The target is a DUF4280 domain-containing protein from Clostridium: MAKIYVVRGAKIRCSLGSMDSRIMIPVSHGVYAAEKPVLNINDYKEGQNITHFGICKKTGEPCSPKITGPWDGGQENDFIENVPALRDNCTTNCSCGGEISIVHHDQTPG

The starting nanobody, numbered sequentially like the target: QVQLQESGGGLVQAGGSLRLSCAASGNTSNIYKWGWYRQAPGKEREFVASINKDGRLSYADSVKGRFTISRDNAKNTVYLQMNSLKPEDTAVYYCAVKAYSSYDSYYSIRYWGQGTQVTVSS

A model of the two together, with the target as the first chain:
């Protein structure tokens, strides 16, 4: 089966956010899929990988996410810098209570 | 397939305590994350607490210091001990688990319980 890795620019969503964001990686880990840097489960740092999701539905204020920990559900047998690669079904959480997920889009040929 | 059964909800006065339980049945060997979520009327469902197979704990700020997640691996059960309850904690509480797929160990599936009502009166 084809593995679905997450690369720079993938769309991410917070369940309590008003708008989607894009996952970032300022400095590549050195692994690429389709010429884009591949991320790992440690790429959850505020202001580097995850920025904001508009207005928070819980607080009514601009989103300033504090991420509770690494993404879960990573590729357990495929390591980038000694941790699992980030997959399209991984999630993490904002300490405000939002769940952050990767909005993946199955690309069909043709 | 994993089935989840929550219990322990009810009516409690502010300042009180409740302990929620969630028993997992079915094919439970591939579960790697257990969690509690809640949804109050008219609001979005929110994360409350989680525990990973490696023991990593996570809590939403609104419950830190008051709620404790734990699990009993022998009983396939996860618990949420809720202390110092506030009216703001009133919600339907959902148990959820993530398990790796038996067809592809690199994919995971989320299963949800039916929810249990917690009501905290002032």

All structures and outcomes here come from a structure prediction model, and no binding was measured.

The first step combines K98E, Y106D and S108H in the binder's CDR3, and predicted affinity decreases sharply. K98 had formed a salt bridge with target D72 and hydrogen bonds to N89 and T91, Y106 had rested against target K3, Q75 and N77, and S108 had bonded to target N89. The variant cannot be placed reliably. An acid facing D72 is a plausible culprit, and the starting design remains the current lead.

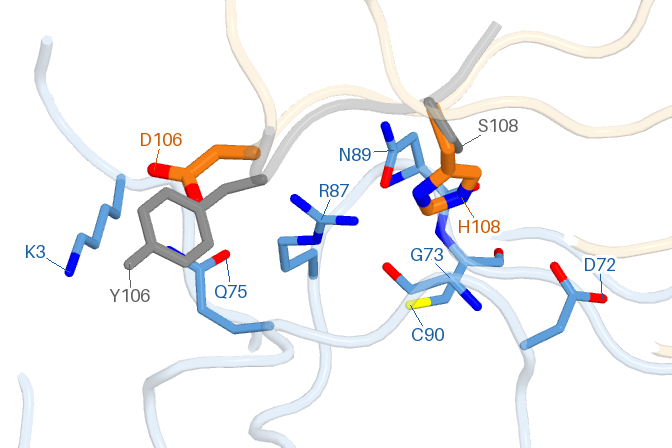
Y106D and S108H on the earlier pose near target K3, Q75 and N89, with old side chains gray, new ones orange and target residues blue. Dashes in these pictures mark polar contacts in a single prediction; the discussion ignores those that don't recur across predictions.

With Y100F and R110F, computed binding goes down. Lacking the hydroxyl, F100 gives up a hydrogen bond to target E76 and lies against G73 and R87. F110 still meets target E99 but cannot form arginine's salt bridge. Both polar losses may matter, and neither mutation is kept.

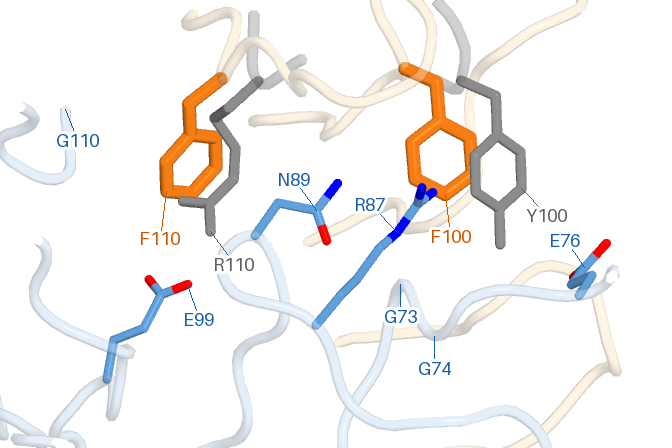
Y100F and R110F near target G73, E76, R87 and E99.

S105T with Y107L is predicted to be harmless, though no improvement. T105 only grazes target R87, and L107 brushes R87 and N89 as the tyrosine did. These side chains seem peripheral, and the current lead stands.

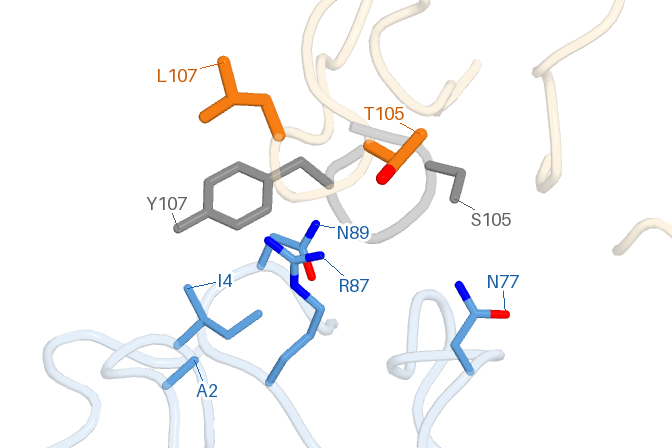
Y107L and S105T near target R87 and N89.

K33N and S105V together rank level with the current lead and are set aside. In CDR1, N33 replaces a salt bridge to target D72 with a hydrogen bond, while binder N52 and R56 also engage D72, perhaps compensating. V105 makes no lasting contact.

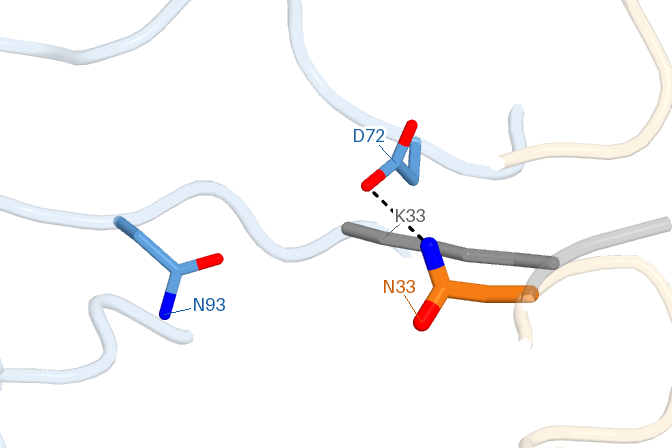
K33N near target D72 and N93.

Next come K98R and Y106P, and predicted affinity increases. R98 lies against target T91 and pairs with E99 instead of D72. P106 gives up the tyrosine's contacts and only skims target D88 and N89, but binder Y32 and K33 gain hydrogen bonds to target N89, T91 and N93. Arginine's reach may suit this acid-flanked site, although the two mutations are not separated. This becomes the current lead.

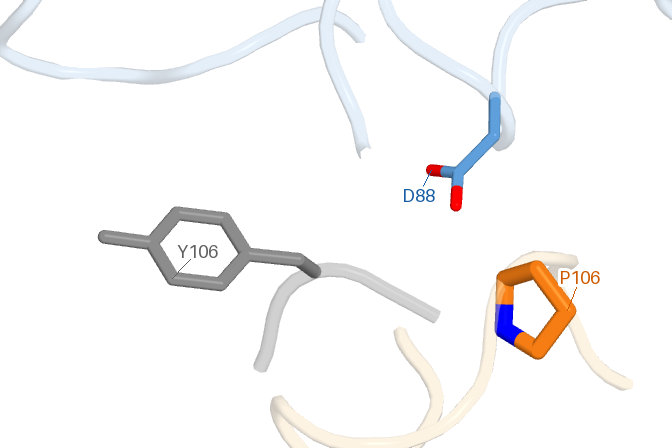
Y106P near target D88, with the old binder laid onto the new pose.

A variant carrying R98L, P106K and S108Y is expected to be a much weaker binder and is dropped. No dependable pose emerges. Leucine cannot keep the salt bridge to target E99, and tyrosine may be too large where S108 sat against target N89.

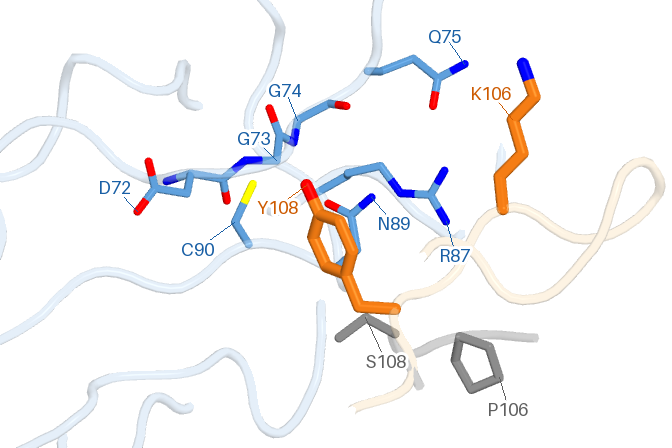
P106K and S108Y on the earlier pose near target Q75, R87 and N89.

N52H, Y100F and P106T together rank far lower. In CDR2, N52 had hydrogen-bonded to target D72, which H52 hardly reaches, and F100 again loses the bond to target E76. T106 gains a hydrogen bond to target K3, but binder Y32 and R98 also shed contacts. The losses apparently dominate, so the current lead stays.

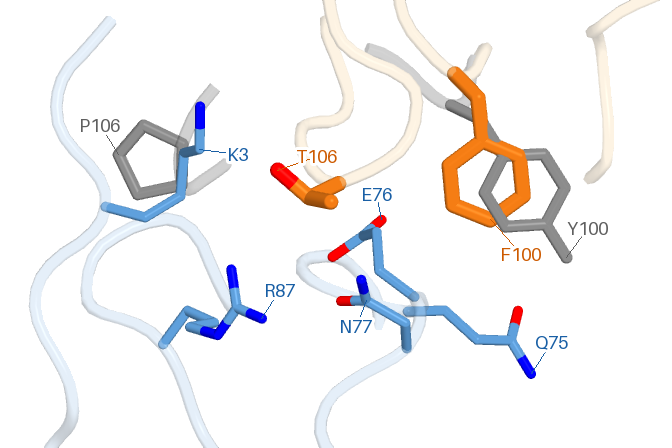
P106T and Y100F near target K3, E76 and N77, with the old binder laid onto the new pose.

Computed binding goes down steeply with S50R, Y100F and S108N, and all are discarded. Binder S50 had sat just within reach of target N93, where arginine may not fit, and F100 lacks the hydroxyl that bonded to target E76. Without a trustworthy pose, the blame cannot be divided.

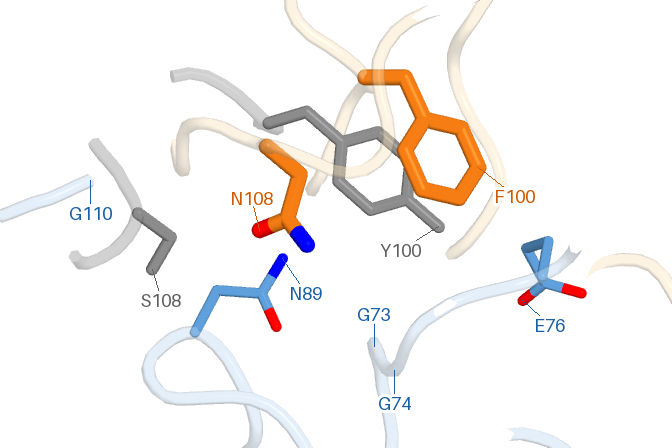
Y100F and S108N near target G73, E76 and N89.

Y107H plus R110Y leaves predicted affinity about unchanged, and the current lead is retained. H107 stays marginal, near target D88. Y110 trades the salt bridge with target E99 for a hydrogen bond and packing, which suggests that a neutral donor can serve here.

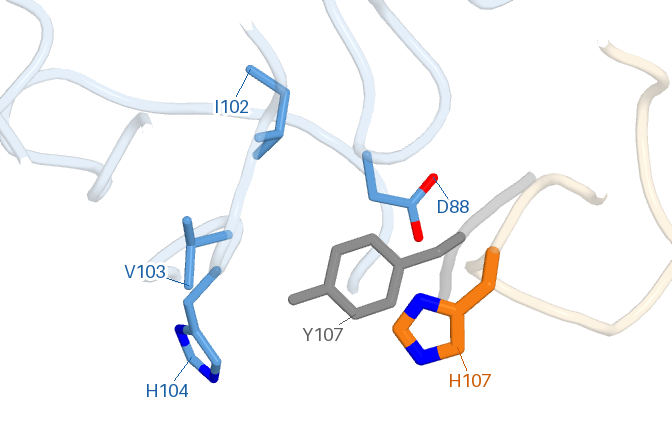
Y107H near target D88 and H104.

The combination of K33R, K53Y and P106Y is predicted to be very harmful and goes no further. K33 had bridged target D72 and E99 while bonding to T91 and N93, and K53 in CDR2 had paired with target E76. Tyrosine removes that pairing and arginine may fit the network poorly, but no credible complex is available to check.

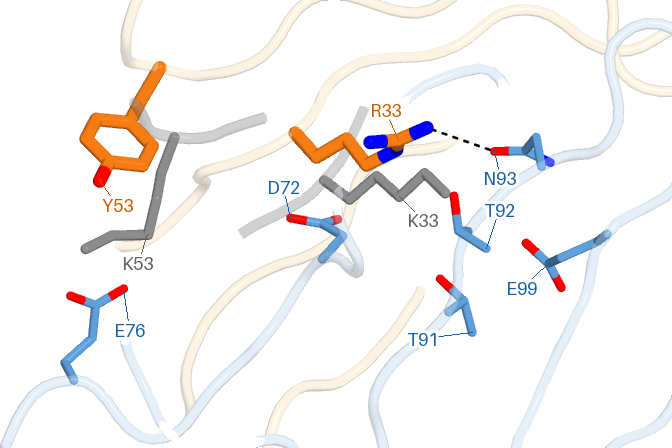
K33R and K53Y near target D72, E76, T91 and E99.

With Y100L, P106R and R110Y, the design ranks lower and is not adopted. L100 loses the hydrogen bond to target E76, while R106 finds target I4. Y110 bonds to target E99 as before, but binder Y37 and R98 lose their links to it. Since R110Y was tolerated earlier, suspicion falls mainly on the other two mutations.

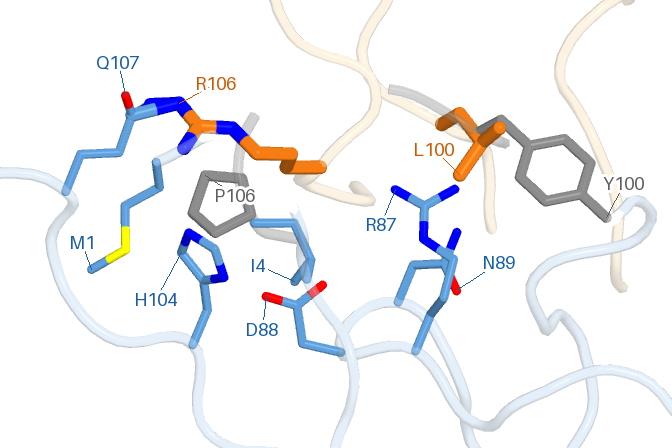
P106R and Y100L near target I4, R87 and N89.

Y32H and K53S cause a large decrease in predicted affinity. Y32 had covered target D72, G73 and N89, bonding to the N89 backbone, and K53 had paired with target E76. Neither replacement holds a contact, and the binder shifts, losing K33's hydrogen bonds to target T91 and N93. The current lead is unchanged.

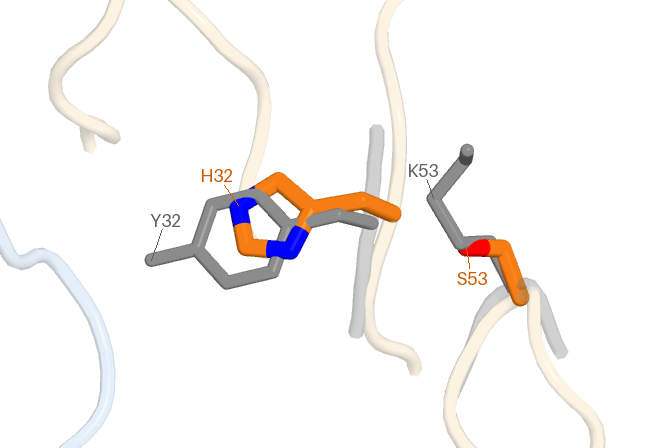
Y32H and K53S, with the old binder laid onto the new pose and no target residue close enough to draw.

Pairing Y32M with S105Y gives what is expected to be a stronger binder, and it becomes the current lead. M32 only brushes target E76 and Y105 has no persistent contact, so their own contacts do not explain the gain. The pose shifts: binder R98 now meets target D72 and the N89 backbone, and framework E44 regains a salt bridge to target K57. Evidently the ring at 32 is dispensable.

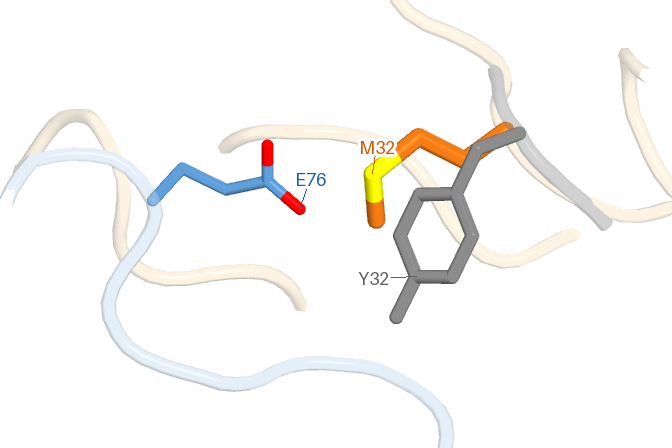
Y32M near target E76, with the old binder laid onto the new pose.

The next step brings K33N, Y103D and P106Y, and computed binding goes up. N33 stays against target D72 without a salt bridge, and binder R98 forms one there, possibly because it no longer competes with the lysine. Position 103 is out of contact either way. The restored Y106 lies on target E76 and N77, much as the proline did in this pose, while binder Y100 moves its hydrogen bond from target E76 to the G74 backbone. All three are carried forward.

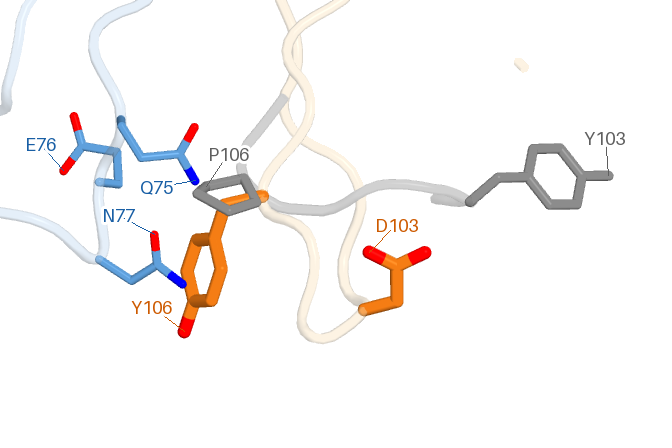
P106Y and Y103D near target Q75, E76 and N77.

S58W, S108A and R110M rank far lower, with no convincing pose, and are rejected. Each removes a polar side chain from a partner: S58 from the backbone of target T68, S108 from N89, and R110 from E99. Tryptophan may also crowd the target loop around T68.

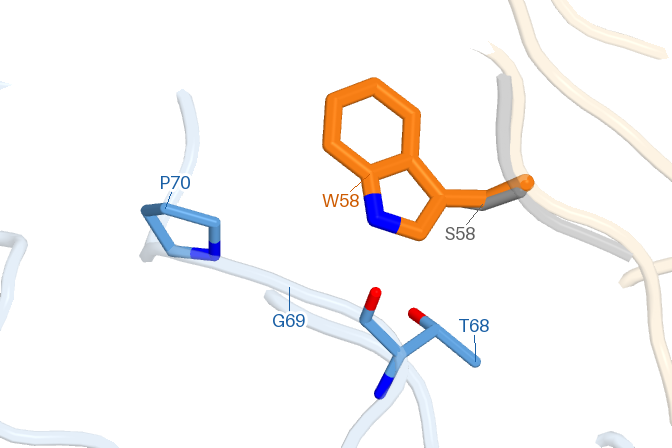
S58W on the earlier pose near target T68, G69 and P70.

Y59T with S108N is predicted to be helpful, making a new current lead. T59 in CDR2 gives up only a faint contact with target T68. N108 keeps both of serine's hydrogen bonds to target N89 and adds one to the G73 backbone. That extra bond is the likeliest source of the gain, and the earlier poor result with S108N may reflect its companions or the different pose.

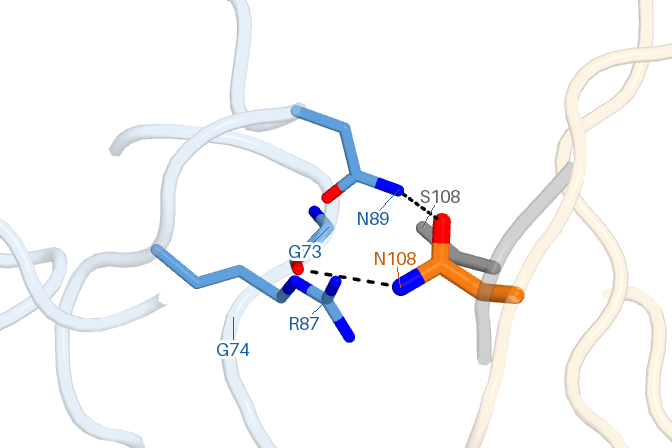
S108N near target G73, G74 and N89.

Predicted affinity decreases greatly with R98T and D104T, which are not kept. R98 had packed against target D72 and G73, paired with D72, and bonded to N89 and T91. Threonine is probably too short for that role. D104 had bonded to target N77 only through its backbone, making it the lesser suspect, though the variant has no reliable pose.

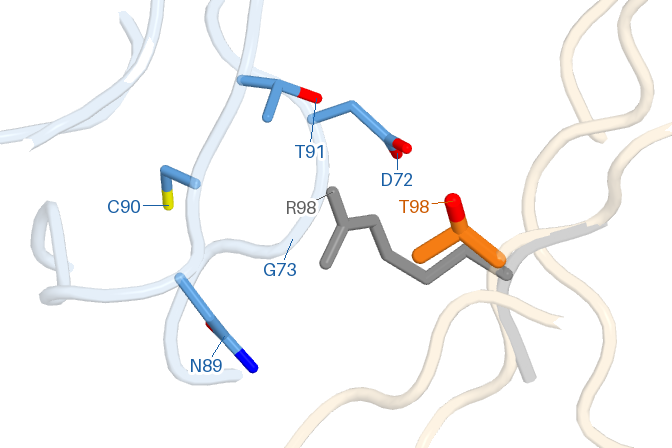
R98T on the earlier pose near target D72, N89 and T91.

R56T and R98G are predicted to be very harmful, and the current lead holds. R56 in CDR2 had rested on target P70 and bonded to the T68 backbone, while glycine at 98 removes the side chain linking target D72, N89 and T91. The model cannot settle on a complex.

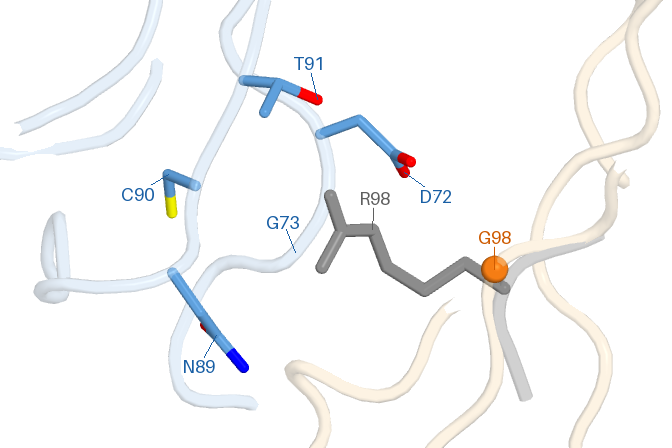
R98G on the earlier pose near target D72, N89 and T91.

With R98T and Y105T, computed binding again goes far down, and the pair is discarded. The pose is uncertain, but threonine could in principle retain Y105's backbone bond to target Q75, and it was tolerated at 105 earlier. That points to the loss of R98.

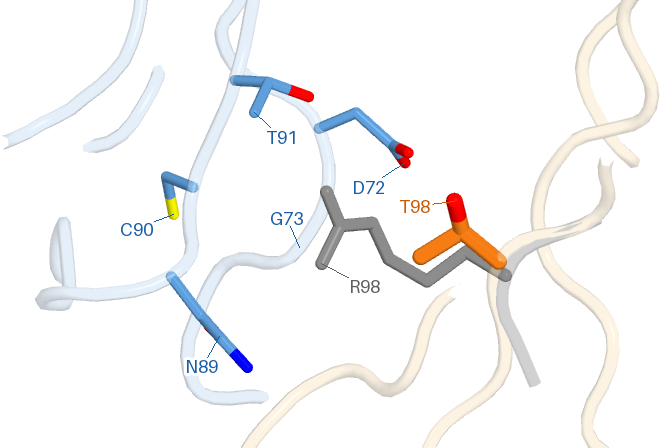
R98T on the earlier pose near target D72, G73 and T91.

The best design overall carries Y32M, K33N, Y59T, K98R, Y103D, S105Y and S108N. It has a confidently modelled interface and is expected to be a much stronger binder than the start.

Its sequence is: QVQLQESGGGLVQAGGSLRLSCAASGNTSNIMNWGWYRQAPGKEREFVASINKDGRLSTADSVKGRFTISRDNAKNTVYLQMNSLKPEDTAVYYCAVRAYSSDDYYYNIRYWGQGTQVTVSS

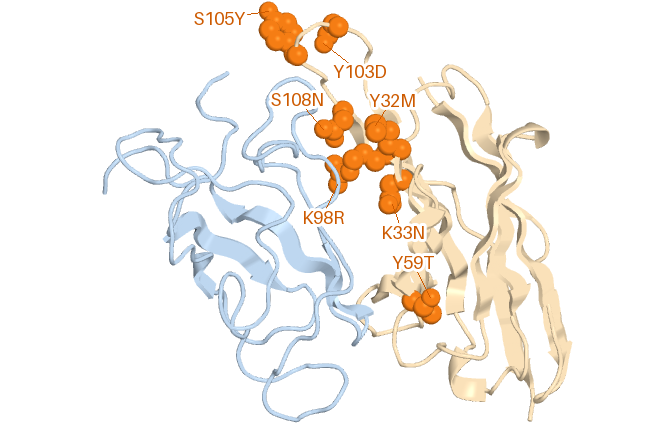
The final complex, with the target pale blue, the binder pale orange and side chains that differ from the start as orange spheres.

The predictions favor a long, basic side chain at binder position 98, ideally arginine, reaching target D72, N89 and T91. Every variant with an acidic or neutral residue there ranks far lower, though each carries other mutations too. They also favor tyrosine at 100, hydrogen-bonding to target G74 or E76, a compact polar residue such as asparagine at 108 for N89 and G73, and a donor such as arginine or tyrosine at 110 for E99. A neutral asparagine at 33 is enough beside target D72.

Around this core, the best design keeps R56 and S58 on the target's T68 backbone, framework E44 and E46 paired with target K57 and K58, and F47 and D61 against target G97 and S95. Of these, only 56 and 58 were varied. Binder positions 105 and 107 look permissive, while results at 32 and 106 depend on the residue and its context. The predictions argue against shortening or neutralizing 98, putting rings at 108, replacing K53, and substituting purely hydrophobic side chains at 100 or 110, where the target offers polar partners.